A tryptophan on a helix stands out at this site on a bacterial restriction endonuclease, where phenylalanines, leucines and several charged residues lie nearby. The binder is a nanobody. All structures and binding effects described here are model predictions, and none is an experimental finding.

Target sequence: MYQLTSRKFEELVARLFSDHGFDVELTRASRDGGYDILAKLNNPATSFMALVECKKYSPENREGVEIVRGLYGVTEMKGANQGLVVTSSFFTRGAVEETARIGSKLGLKDYDALTMWLQAYVQDGTNNT

Starting nanobody: QVQLVESGGGSVQAGGSLRLSCAASGYPLSTYNVGWFRQAPGKEREGVAALLRLAAGTYYADSVKGRFTVSLDNAKNTVYLQMNSLKPEDTALYYCAAGRNARNFIESSEAGLYWGQGTQVTVSA

Numbering is sequential along each chain, with no antibody scheme. At the start, the binder's CDR2 residues Leu54 and Ala55 lie against a hydrophobic patch that includes the target's Phe17, Phe22, Phe48 and Trp117. In CDR3, Arg100 and Arg103 form salt bridges with the target's Asp124 and Asp23. Each step modifies the incumbent, the best design so far, and every substitution is in the binder.

The first step modifies the binder through R53S, and its predicted affinity rises. The hydrogen bond from this CDR2 position to the target's Lys109 uses the backbone and survives. The binder's Ser30 gains a hydrogen bond to the target's Trp117, and its Leu52 reaches the target's Phe48. Removing a positive charge near a lysine may help. This variant becomes the incumbent.

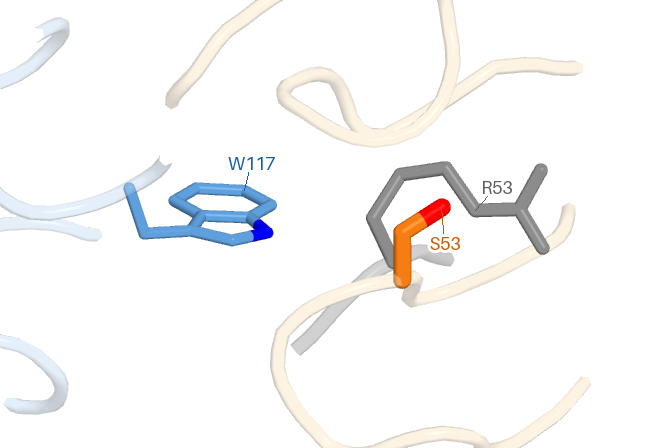
R53S near the target's Trp117, with the old side chain in gray, the new one in orange and target residues in blue. The close-ups each come from a single predicted structure, whose polar contacts are dashed; a bond that most other predictions lack is treated as absent in the text.

Together, A55V, N101R and I106L likely disfavor complex formation strongly. The binder's Ala55 and Ile106 normally sit on hydrophobic target surface, while its Asn101 grazes the target's His20 and Gly21. The variant cannot be placed reliably, so no contacts explain the loss.

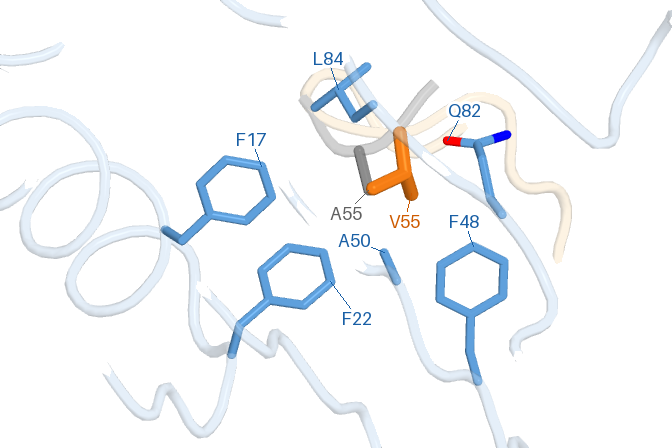
A55V among the target's Phe17, Phe22, Phe48 and Leu84.

Next come N33R, S53R and A56G, a large predicted regression from the incumbent. They put arginines near the target's Trp117 and Lys109 and loosen the backbone that bonds to its Gln82. Again no dependable binding mode emerges, and the causes cannot be separated.

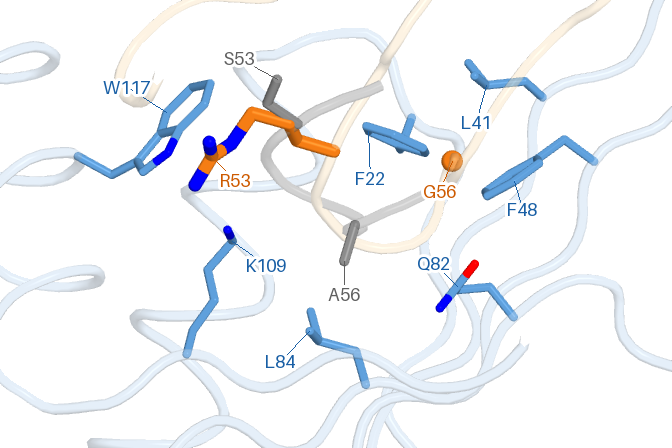
S53R and A56G, laid onto the earlier design's pose, with the target's Gln82, Lys109 and Trp117.

When introduced alone, A55V impairs predicted binding. Valine touches the target's Phe22 and Phe48 just as alanine does, but the binder's Ser30 and Leu52 lose their recently gained contacts. In this setting, the extra bulk may shift the loop without reaching new surface.

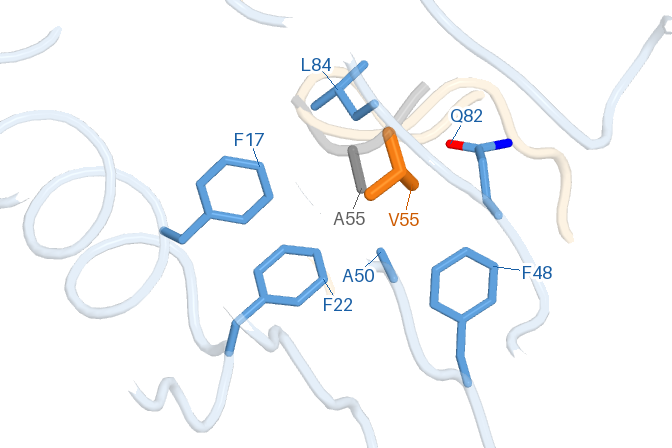
A55V beside the target's Phe22 and Phe48.

The variant with T31I, S53N, L54I and A55V is predicted to bind more strongly than the incumbent. This time Val55 reaches the target's Phe17 and Leu84 as well as Phe22 and Phe48. The binder's Ile54 trades the target's Leu16 for Phe22 and adds a backbone hydrogen bond to Lys109, which Asn53 also still binds. In CDR1, Ile31 extends from the target's Met116 to Ala120. Valine's value therefore seems to depend on its neighbors, although no single substitution can take the credit. All four are carried forward.

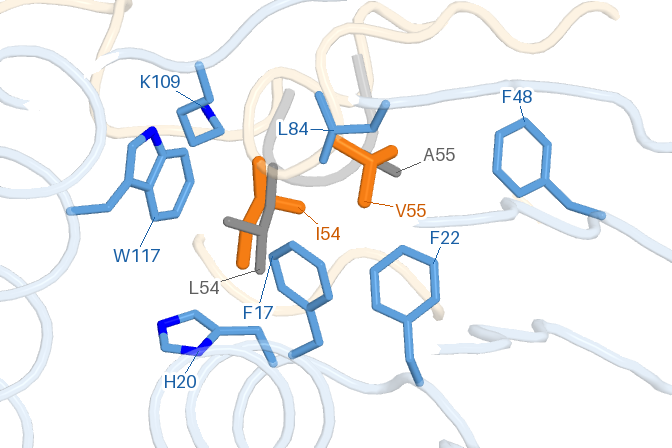
L54I and A55V with the target's Phe17, Phe22, Phe48, Leu84 and Trp117.

For this binder, N33D, N53S and I54A greatly hinder predicted binding. Asp33 finds no lasting partner, and Ser53 keeps the backbone bond to the target's Lys109. Ala54 loses its own bond to that lysine and its contact with the target's Phe22. An underfilled hydrophobic patch is a plausible cause, though the new charge may contribute.

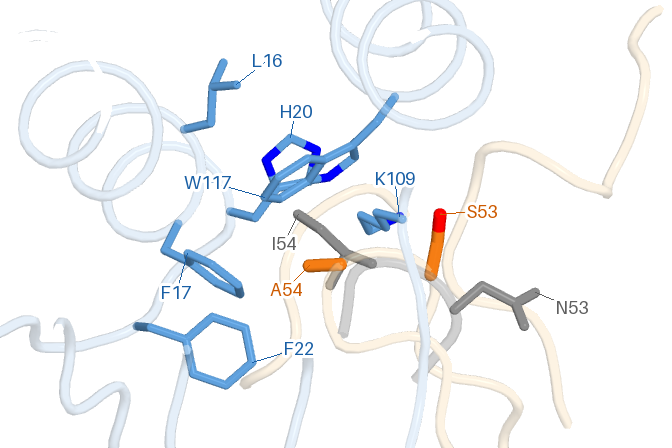
I54A and N53S with the target's Phe17, Phe22, Lys109 and Trp117.

With N101R alone, computed affinity falls sharply. The CDR3 asparagine only brushes the target's His20 and Gly21, whereas arginine rests on His20 and hydrogen-bonds to the backbone of Asp19. These added contacts do not explain the loss.

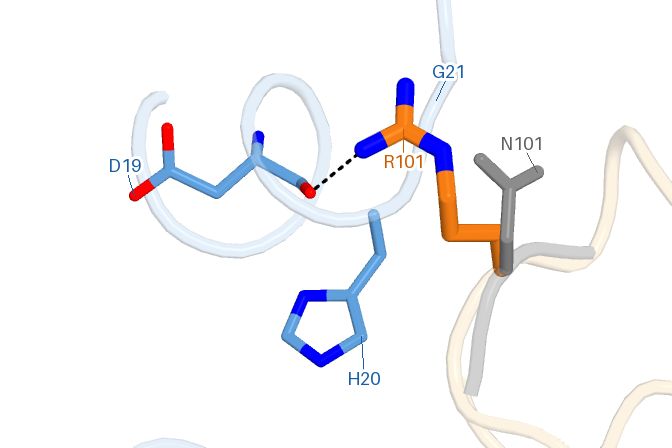
N101R beside the target's Asp19, His20 and Gly21.

L52I likely disfavors complex formation by a wide margin. The side chain moves from the target's Phe48 to Phe22. Despite some gains elsewhere, the binder's Arg100 and Ala102 lose contact with the target's Ala120 and Phe22, respectively. Isoleucine branches closer to the backbone than leucine, which may disturb how the loops sit together.

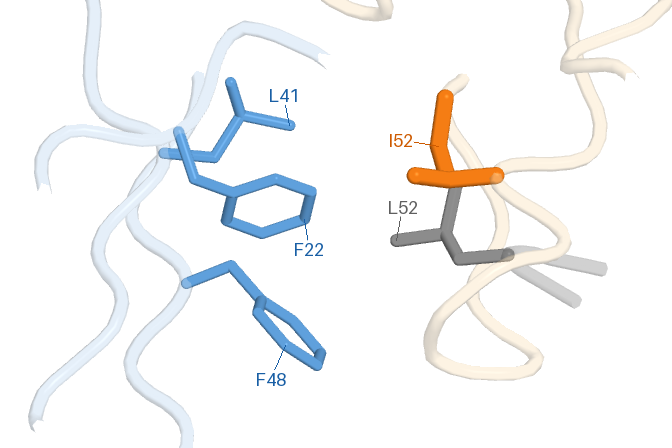
L52I with the target's Phe22, Leu41 and Phe48.

The next step combines N33M, A56D and E107D, a predicted improvement on the incumbent. Asp56 keeps alanine's backbone bond to the target's Gln82 and adds a salt bridge with Lys109, a hydrogen bond to the Leu108 backbone and contact with Leu84. Met33 lies against the target's His20 and Trp117, where asparagine hardly reaches. The binder's Asp107 hydrogen-bonds to the target's Asn43, which the longer glutamate only skims. Each change makes chemical sense, but their shares are unknown. This is the new incumbent.

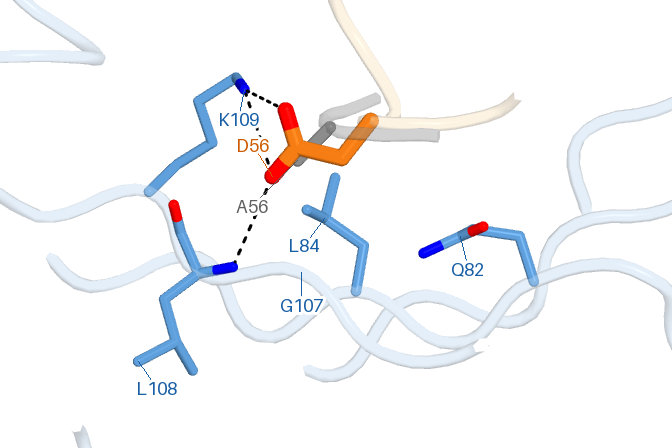
A56D with the target's Gln82, Leu84, Leu108 and Lys109.

Introducing P28D, I54S, D56Q and I106L severely impairs predicted binding. Of the target's hydrophobic patch, the small, polar Ser54 retains only Trp117. Neutral Gln56 keeps the hydrogen bonds but gives up the salt bridge to the target's Lys109, and Leu106 loses the backbone bond to its Asn43. Position 28 makes no stable contact either way. The combined loss of packing and charge pairing probably matters.

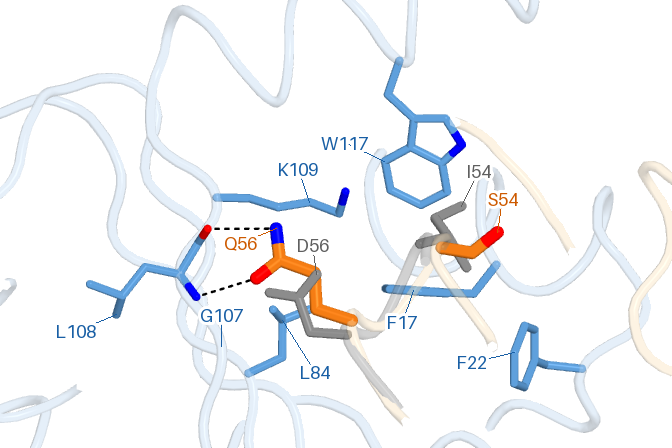
D56Q and I54S with the target's Phe17, Phe22, Lys109 and Trp117.

The variant carrying L52F, N101T and I106N is expected to bind far less strongly than the incumbent. It enlarges the side chain facing the target's Phe48 and puts a polar amide where isoleucine covers the target's Leu41 and Thr46. No trustworthy complex is obtained, so any blame on crowding or polarity is conjecture.

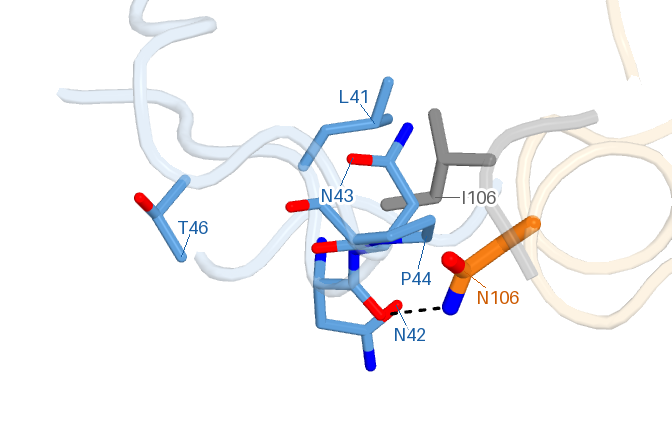
I106N with the target's Leu41, Asn42, Asn43 and Thr46.

As a set, Y32H, L52Y, V55H and G57F strongly hinder modelled binding. His32 gains a hydrogen bond to the target's Asp124, and Phe57 spreads over the target's phenylalanines. However, Tyr52 and His55 both leave the target's Phe48. The binder also loses contacts from Ile31 to the target's Met116, Met33 to its Trp117 and Asn53 to its Lys109. The added rings seem to displace an existing fit.

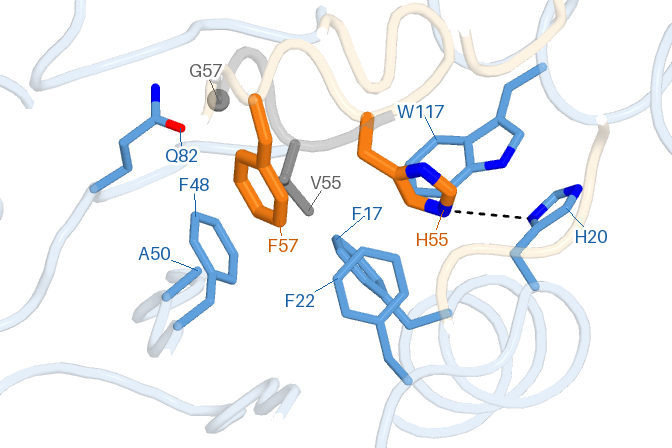
V55H and G57F with the target's Phe17, Phe22, Phe48 and Trp117.

The binder is next modified through R103D, and its predicted affinity falls. Arginine pairs with the target's Asp23 and bonds to the Asn42 backbone, while aspartate does neither and brings a like charge toward Asp23. The binder's Asp107 also loses its bond to the target's Asn43, suggesting that the arginine steadies this stretch of CDR3.

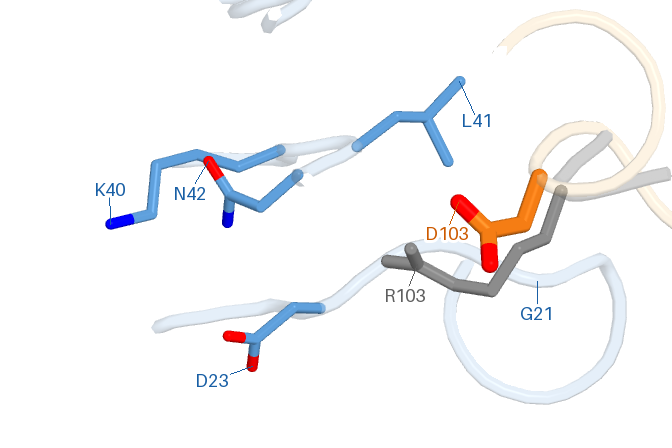
R103D with the target's Asp23, Leu41 and Asn42.

In combination, M33F, V55N, D56T and Y59F likely disfavor complex formation heavily. Polar Asn55 withdraws from the target's phenylalanines, and Thr56 bonds to the target's Gln82 but loses Leu108 and Lys109. Phe33 swaps the target's Trp117 for Phe22, while Phe59 stays on its Thr46. The weakened CDR2 contacts offer the most plausible explanation.

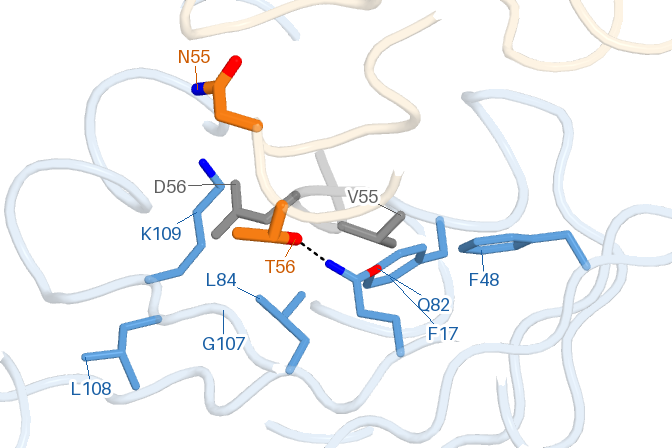
D56T and V55N with the target's Phe17, Phe48, Gln82 and Lys109.

N101R, tried on the current incumbent, is a predicted regression. Here arginine merely skims the target's Asp19, His20 and Gly21, while the binder's Ile106 and Asp107 lose contacts around the target's Asn42, Asn43 and Thr46. Its failure in both backgrounds suggests that arginine here suits the CDR3 loop poorly, whether or not it reaches the target.

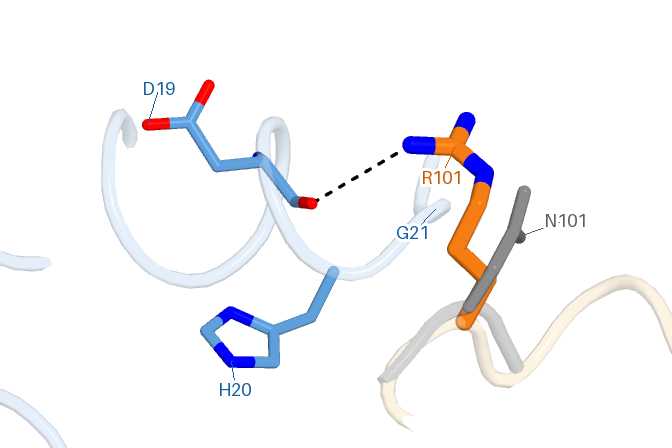
N101R with the target's Asp19, His20 and Gly21.

The best design overall carries T31I, N33M, R53N, L54I, A55V, A56D and E107D. It is predicted to bind far better than the starting nanobody, with a confidently modelled interface.

Final nanobody: QVQLVESGGGSVQAGGSLRLSCAASGYPLSIYMVGWFRQAPGKEREGVAALLNIVDGTYYADSVKGRFTVSLDNAKNTVYLQMNSLKPEDTALYYCAAGRNARNFIDSSEAGLYWGQGTQVTVSA

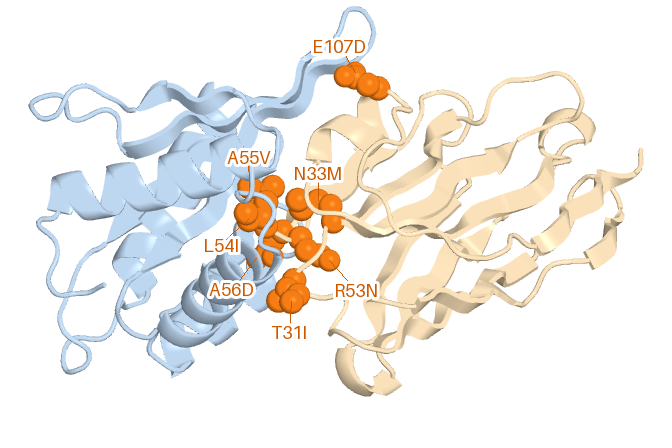
The whole final complex, with the target in pale blue, the binder in pale orange and side chains that differ from the start as orange spheres.

The predictions favor a binder that covers the target's Phe17, Phe22, Phe48 and Trp117 with medium-sized aliphatic side chains. CDR2 supplies these through Leu52, Ile54 and Val55, although valine is favored only alongside other changes. From CDR1, Ile31 and Met33 extend the cover over the target's Met116, His20 and Trp117.

Around that patch, the predictions favor complementary charges: the binder's Asp56 against the target's Lys109, Arg103 against Asp23, and Arg100, never varied here, against Asp124. Backbone hydrogen bonds from binder positions 53, 56 and 102 reach the target's Lys109, Gln82 and His20. The binder's Ile106 provides a hydrophobic contact on the target's Leu41, and its short, polar Asp107 meets the target's Asn43.

Single substitutions argue against isoleucine at binder position 52, arginine at 101 and aspartate at 103. Combined ones argue, less directly, against small or polar residues at 54, polar residues at 55, losing the charge at 56 and crowding CDR2 with aromatic rings.